User: The target is bacterial thioredoxin.

Target sequence: MSAEESAVKAVDGGSFAAAVIERSAQLPVLVDFWAEWCGPCKAVAPVLEELAARHAGKLEVVKLDVDASRDCAVEHAITGIPTVILFKDGQPVARETGALPLEQYAALVQPHLS

Starting minibinder sequence: RRPVLQDGEATVYLDDDGDTVIVLDEPNVSIFLRIPRDGKNDELQLRLVREQFPDHYPVFKRLFDRARRLQRELNQ

Modelled complex:
């Protein structure tokens, strides 16, 4: 997949309220907390792209660079990456730390999809 | 980014803003602690590492204390 077809868009601390919190009132938003130096984060990125594509219209997946948005990472208690947090109706409803296979991410989000 | 210290599997890096970052890499997760020059959130960040990664906390605490001592010496 080319970068022009990526389903996972970047967000930051400045856009978090609108792109994650407010957006999650319309459909669940999964946030991937990552960093450029994090090998497991890079290994899981294509898995999260596939998750996003599989659930288009039912789930939105975004990513946040913890080095670019340091206060946001602290506010969400991120000290291990990759960490995913699923937001629904403005609230975190699921969280998992560590690179996982696709089907484990699918199982994490499934109970919260419409 | 360049390593400046290492203690077992943990490495200390200096980022572009002059903050110290302690990183420990495991196969499926990277654990990190950022040490900003102003000391903001130090106690919280140490507590998060202790709670989430208790087996790695001692090396993070040891490197944190060394980095903070060095920062104080350089600022005097």
């Amino acid at each position: 997949m080319s970068a022009e077809e990526s389903a996972v868009k970047a967000v930051d601390g400045g856009s978090f309220a609108a792109a994650v919190i407010e957006r999650s009132a319309q459909l669940p938003v999964l946030v991937d907390f990552w960093a450029e130096w994090c090998g497991p984060c890079k290994a899981v990125a294509p898995v999260l792209e596939e998750l996003a594509a599989r659930h288009a219209g039912k789930l939105e997946v975004v990513k946040l660079d913890v080095d670019a948005s340091r206060d946001c990472a602290v506010e969400h208690a991120i000290t291990g990456i990759p960490t995913v947090i699923l937001f629904k109706d403005g609230q975190p409803v699921a969280r998992e730390t560590g690179a996982l296979p696709l089907e484990q991410y699918a199982a994490l989000v499934q109970p919260h999809l419409s | 980014r360049r390593p400046v210290l290492q203690d077992g599997e943990a490495t200390v890096y200096l980022d572009d803003d002059g903050d110290t970052v302690i990183v420990l890499d495991e196969p499926n997760v990277s654990i990190f602690l950022r040490i900003p020059r102003d000391g903001k959130n130090d106690e919280l960040q140490l507590r998060l590492v202790r709670e989430q990664f208790p087996d790695h906390y001692p090396v993070f605490k040891r490197l944190f204390d060394r980095a903070r001592r060095l920062q104080r010496e350089l600022n005097q």

Model: All structures and outcomes here come from a structure prediction model, and none rests on a binding measurement.

User: What does D19→W, in the binder's third strand, do to the starting design?

Model: The mutant is predicted to bind worse. The binder's D19 forms a salt bridge with the target's R70. Tryptophan can lie against that arginine but offers it no opposite charge, and a separate salt bridge, from the binder's K40 to the target's D71, disappears too. The added bulk probably cannot make up for the lost charge pairing. The starting design remains the current lead.

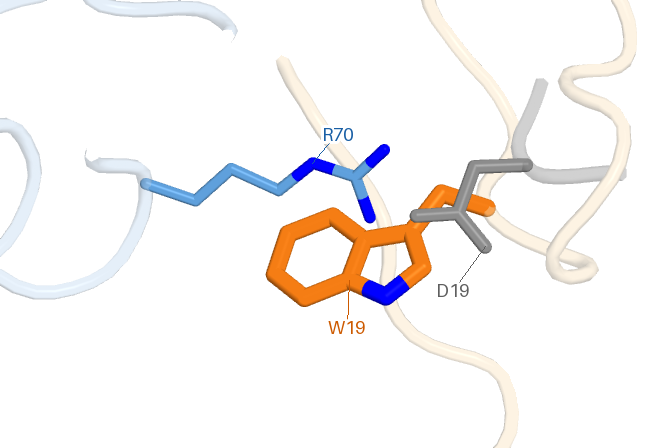
D19→W is shown beside the target's R70, with the old side chain in gray, the new one in orange and target residues in blue. In every panel, a dashed line is a polar contact in that particular model; the description keeps to bonds found in a majority of the models.

User: What about F32→Q in the binder's fourth strand, together with V49→E in its first helix?

Model: Predicted affinity stays about the same, so neither mutation is kept. The binder's F32 nestles among the target's W37, V66, I78, T79 and I81, a largely nonpolar patch suited to an aromatic ring. Glutamine retains only the W37 contact and the backbone-to-backbone hydrogen bond with T79. On the binder's helix, E49 touches the target's T79 as valine does, and Q45 gains contact with the target's V74.

The surviving backbone pairing may help explain why losing so much packing costs so little, though the two mutations could also offset each other.

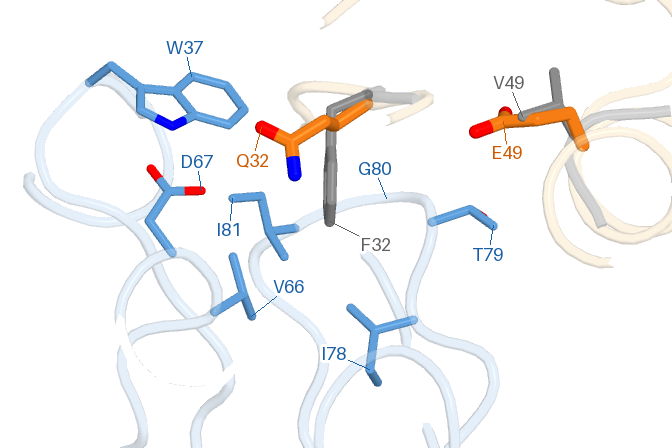
F32→Q and V49→E are shown with target residues including W37, V66, I78, T79 and I81.

User: How does I31→H, also in the fourth strand, fare?

Model: It is less likely to bind, by the model, and is dropped. Both isoleucine and histidine only graze the target's T79 and G80, so the contacts do not explain the decline. One possibility is that the branched, nonpolar isoleucine supports the binder's own fold, steadying the strand whose S30 and F32 hydrogen-bond to the target's backbone.

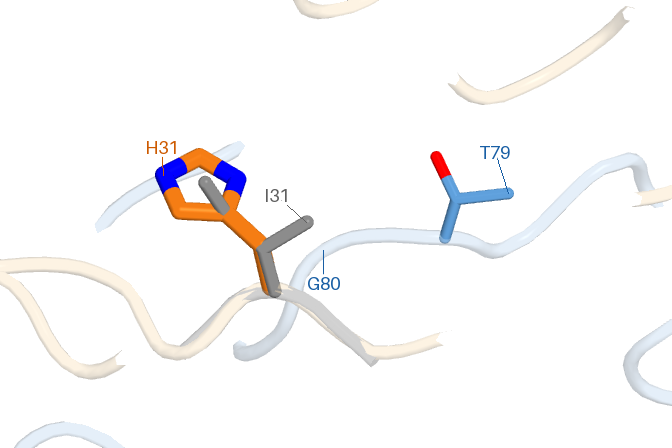
I31→H is shown near the target's T79 and G80.

User: And V29→T, earlier in that strand?

Model: The predicted binding is essentially unchanged. The binder's V29 rests against the target's G80, I81 and G98, while threonine keeps only G80. Threonine has much the same branched shape, with a hydroxyl replacing a methyl group, which may be why it is tolerated despite the reduced packing. The current lead keeps valine.

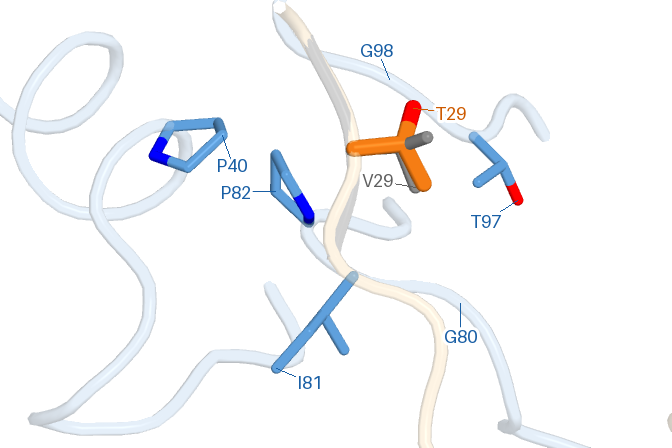
V29→T is shown with nearby target residues including G80, I81 and G98.

User: What happens with R1→A at the binder's N terminus?

Model: The mutant is predicted to bind about as well as the current lead. The long side chain of the binder's R1 lies against the target's W37, and alanine has no lasting contact. That contact seems dispensable, perhaps because the binder's V23, S30 and F32 also meet the same tryptophan. The mutation is not carried forward.

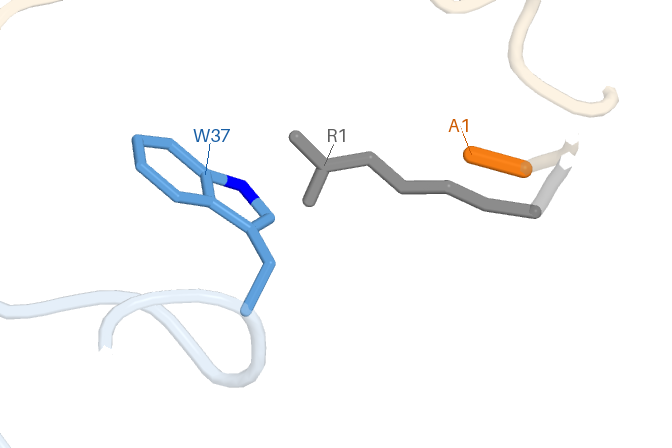
R1→A is shown next to the target's W37.

User: What does V12→A do in the binder's second strand?

Model: Predicted affinity rises, and this mutant becomes the current lead. Neither valine nor alanine has a consistent contact with the target, so the interface contacts give no explanation. A smaller side chain might let the binder's sheet settle into a more suitable shape, but that is conjecture.

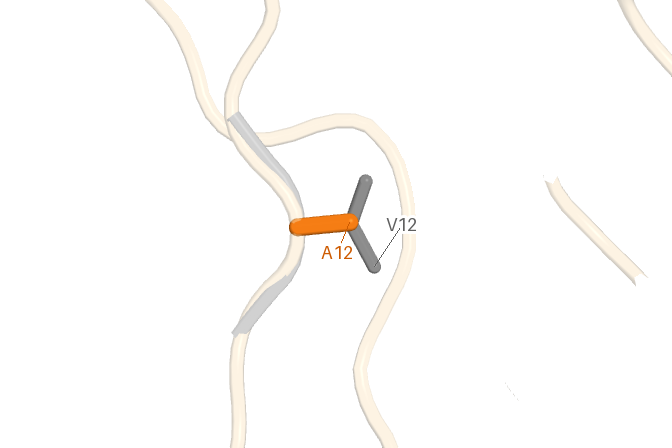
V12→A is shown, with no target residue close enough to be drawn.

User: With A12 in place, what about D15→G in the same strand?

Model: By the model, it is about as likely to bind as the current lead. The binder's D15 makes a salt bridge with the target's R70, and glycine, having no side chain, gives that up. The binder has other acidic residues near R70, including D19, so this particular partner may be redundant. D15 stays in the current lead.

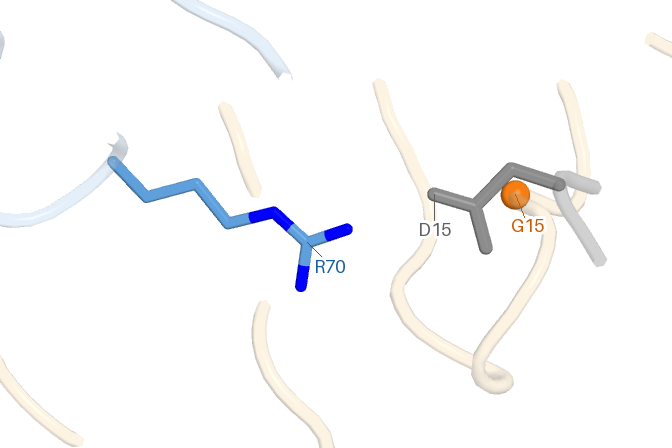
D15→G is shown beside the target's R70.

User: How about E26→L in the binder's third strand?

Model: There is no real change in predicted affinity, and the mutation is set aside. Glutamate and leucine each just brush the target's P40, so the more hydrophobic side chain finds no new surface to cover. Elsewhere, the binder's N41 loses contact with the target's V74, at no evident cost.

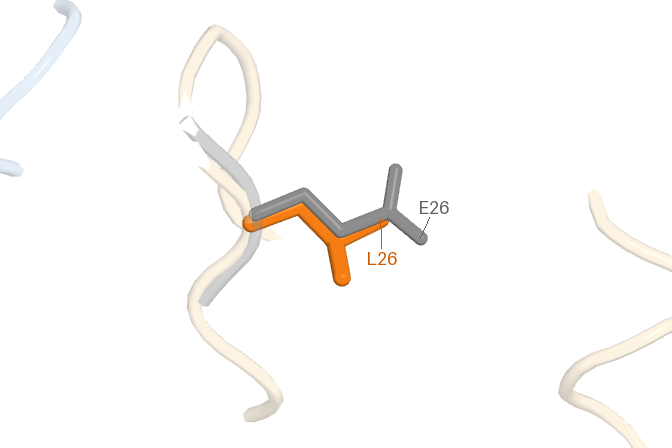
E26→L is shown, with no target residue near enough to appear.

User: What if the binder takes I31→Y and F32→M together?

Model: This mutant is predicted to bind far worse, so both are discarded. The binder's Y31, like isoleucine, only skims the target's T79 and G80. M32 keeps the backbone pairing with T79 and still touches W37, V66 and T79, but loses I78, I81 and a further hydrogen bond to T79. The binder's V29 also loses the target's I81, while its Q52 gains a hydrogen bond to T79.

Neither mutation is tested alone. Position 31 is a plausible suspect, since histidine there lowers predicted affinity and the earlier pair that replaces F32 does not, but methionine may contribute.

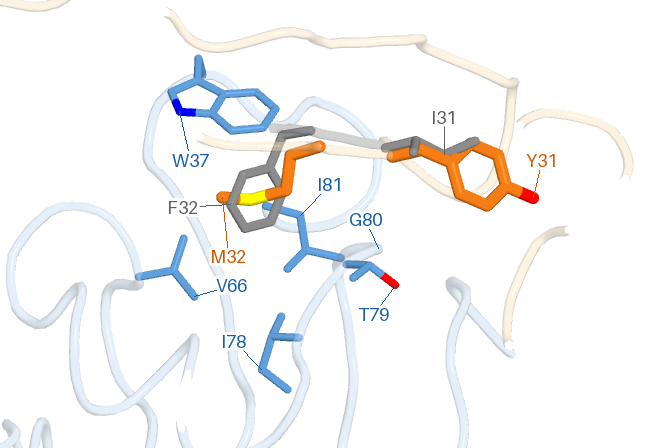
I31→Y and F32→M are shown with the target's W37, V66, I78, T79, G80 and I81.

User: What does I31→Q do by itself?

Model: Predicted affinity falls sharply, and the current lead stands. Glutamine makes the same glancing approach to the target's T79 and G80 as isoleucine. The changes lie around the target's T79: the binder's F32 loses a backbone hydrogen bond to it, while L48 gains contact and Q52 gains a hydrogen bond.

Histidine, tyrosine and glutamine all bring polar groups to this position and lack isoleucine's branching next to the backbone. That fits the inference that I31 holds the binding strand in place within the binder.

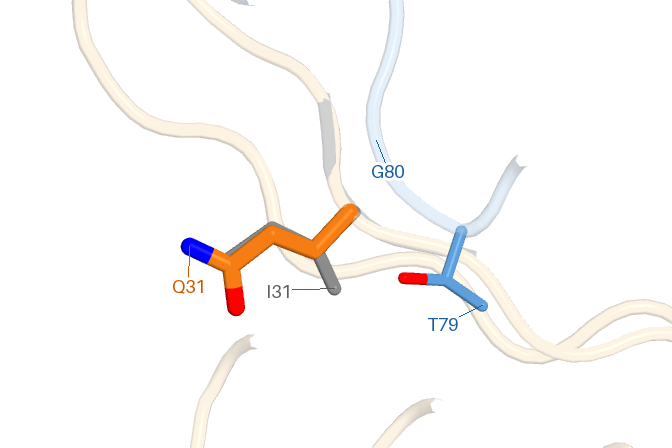
I31→Q is shown close to the target's T79 and G80.

User: What about P36→Y, in the loop after the binder's fourth strand?

Model: The mutant is more likely to bind, by the model, and takes over as the current lead. Proline has no persistent contact with the target. Tyrosine reaches across to lie against the target's R70 and V74, and it hydrogen-bonds to D71 and to the backbone of R70.

A ring tipped with a hydroxyl suits this helical patch, which offers both nonpolar surface and polar partners, and these new contacts probably account for the gain. The binder's D15 loses its salt bridge with the target's R70, in keeping with that bridge being expendable.

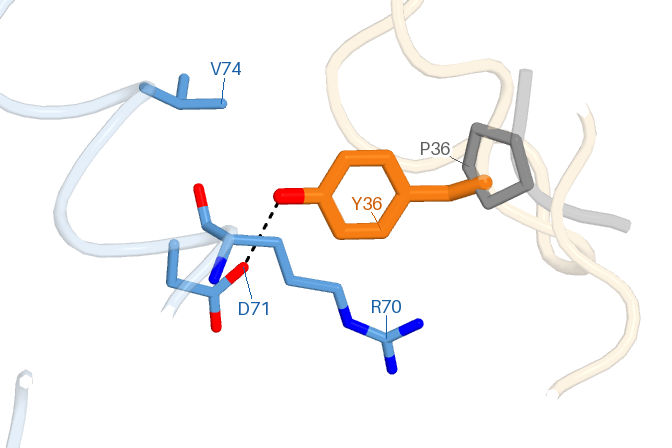
P36→Y is shown with the target's R70, D71 and V74.

User: On top of Y36, how do I35→M in the fourth strand and Q45→N in the first helix fare?

Model: Together they are predicted to bind better, and both join the current lead. The binder's position 35 has no regular target contact with either side chain. Its Q45 sits against the target's V74, whereas the shorter asparagine hardly reaches it. Meanwhile, the binder's Y36 gains a hydrogen bond to the backbone of the target's D71.

The pair may let the tyrosine seat itself better against the target's helix, but neither mutation can be credited individually.

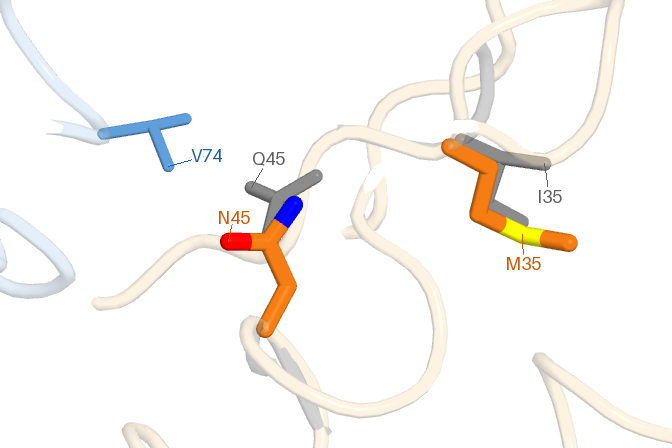
I35→M and Q45→N are shown with the target's V74.

User: What is the effect of T20→I in the binder's third strand?

Model: Predicted affinity holds roughly level, so threonine stays. Neither side chain engages the target consistently, leaving the extra hydrophobicity nothing to meet across the interface. A salt bridge appears between the binder's R1 and the target's D67, without any apparent benefit.

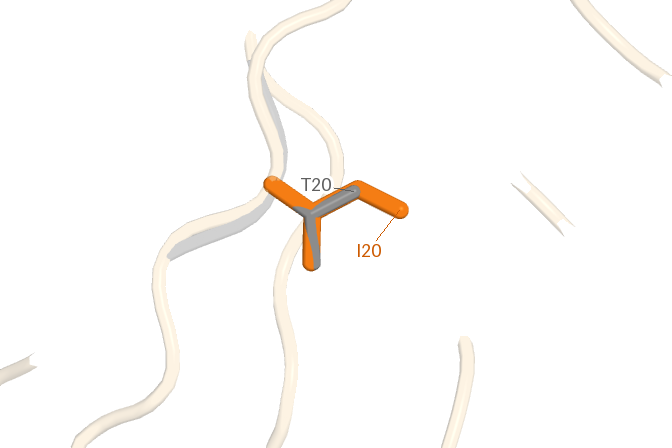
T20→I is shown, with no target residue within drawing range.

User: And L48→V in the binder's first helix?

Model: The model makes it neither more nor less likely to bind. The binder's L48 touches the target's A77, and valine touches both A77 and T79. However, the binder's L44 loses its contact with the target's V74. This looks like an even trade of small nonpolar contacts, and the current lead retains leucine.

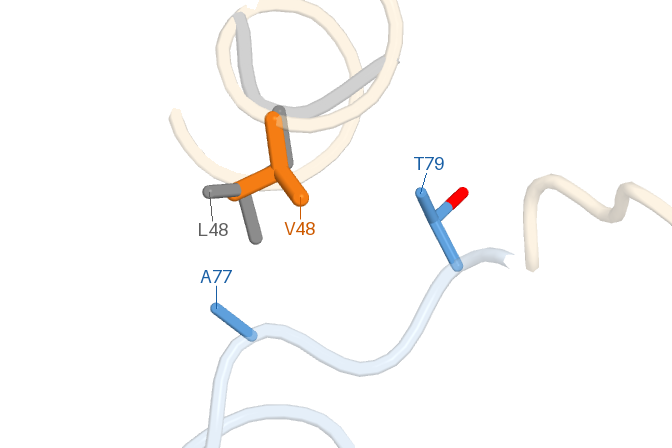
L48→V is shown against the target's A77 and T79.

User: How does L44→M, a turn earlier in that helix, compare?

Model: It is predicted to bind much like the current lead and is not adopted. The binder's L44 leans on the target's V74, while the more flexible methionine makes only a faint contact. This packing seems to matter little, possibly because the binder's Y36 and N41 also cover V74.

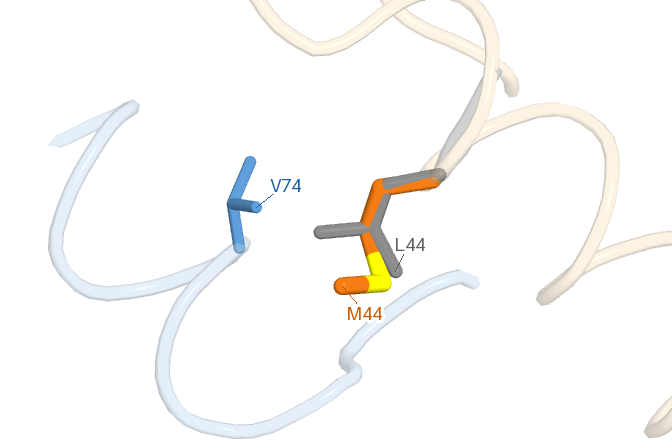
L44→M is shown near the target's V74.

User: What happens with R34→S in the binder's fourth strand?

Model: Predicted affinity falls, so arginine is retained. The binder's R34 forms a salt bridge with the target's D67 and lies alongside its R70, despite their shared positive charge. Serine loses the bridge and scarcely reaches R70. The binder's Y36 also loses its contact with V74 and its hydrogen bond to the R70 backbone.

A new salt bridge from the binder's R1 to D67, and a new contact from its D19 to R70, do not make up the difference. R34 probably both supplies a charge partner and helps position Y36, which would outweigh any repulsion from R70.

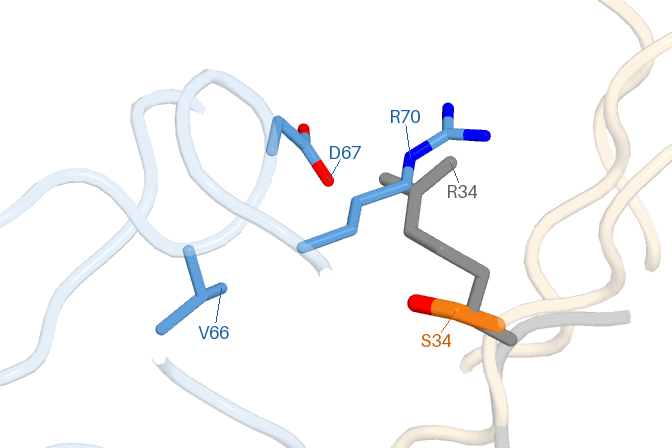
R34→S is shown with the target's V66, D67 and R70.

User: What about V29→I in the fourth strand with F53→N, in the loop after the binder's first helix?

Model: The pair leaves predicted affinity about where it is, and neither is kept. In the current lead, the binder's V29 contacts the target's G80 and I81. Isoleucine keeps G80 but exchanges I81 for T97. The binder's F53 covers the target's T79 and G80, whereas asparagine hydrogen-bonds to T79 instead. Threonine offers both a methyl group and a hydroxyl, so it may accept either kind of partner, though the separate effects are unknown.

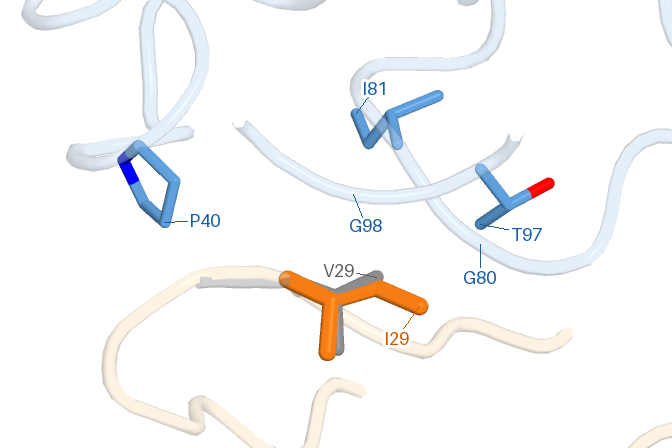
V29→I is shown with target residues including G80, I81 and T97.

User: Which design is best overall?

Model: It is the one carrying V12→A, I35→M, P36→Y and Q45→N. It is predicted to bind far better than the starting design, and the model is confident in its interface.

Final sequence: RRPVLQDGEATAYLDDDGDTVIVLDEPNVSIFLRMYRDGKNDELNLRLVREQFPDHYPVFKRLFDRARRLQRELNQ

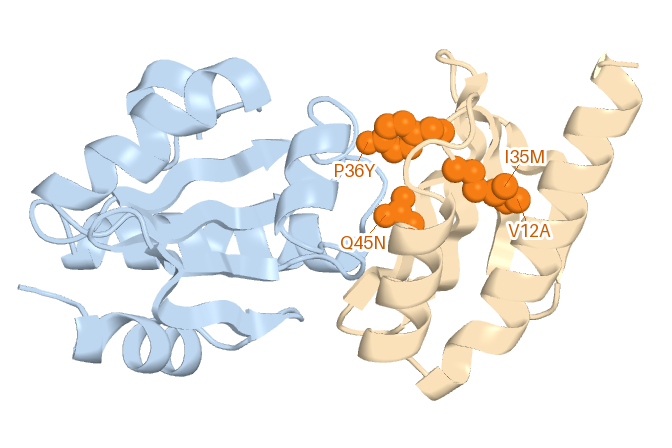
The whole final complex is shown with the target in pale blue, the binder in pale orange and the side chains that differ from the start as orange spheres.

User: What does this target want from a binder?

Model: The predictions favor a strand that pairs with the target's backbone, with the binder's S30 bonded to I81 and F32 to T79, helped by a bond from N28 to A99. F32 covers the nonpolar patch around the target's W37, although a polar replacement is tolerated in one double mutant. Between S30 and F32, they favor isoleucine at 31, apparently for structural support.

Around the target's D67, R70, D71 and V74, they favor an acidic side chain at binder position 19, a long basic one at 34, and a tyrosine at 36 that can both pack and hydrogen-bond. Alanine at 12 and the M35 and N45 pair also raise predicted affinity, probably indirectly. Binder positions 1, 15, 20, 26, 29, 44 and 48 tolerate the replacements tried.

The changes to avoid, by the model, are polar or aromatic side chains at binder position 31, trading the charge at 19 for bulk, and cutting R34 down to a short, neutral residue.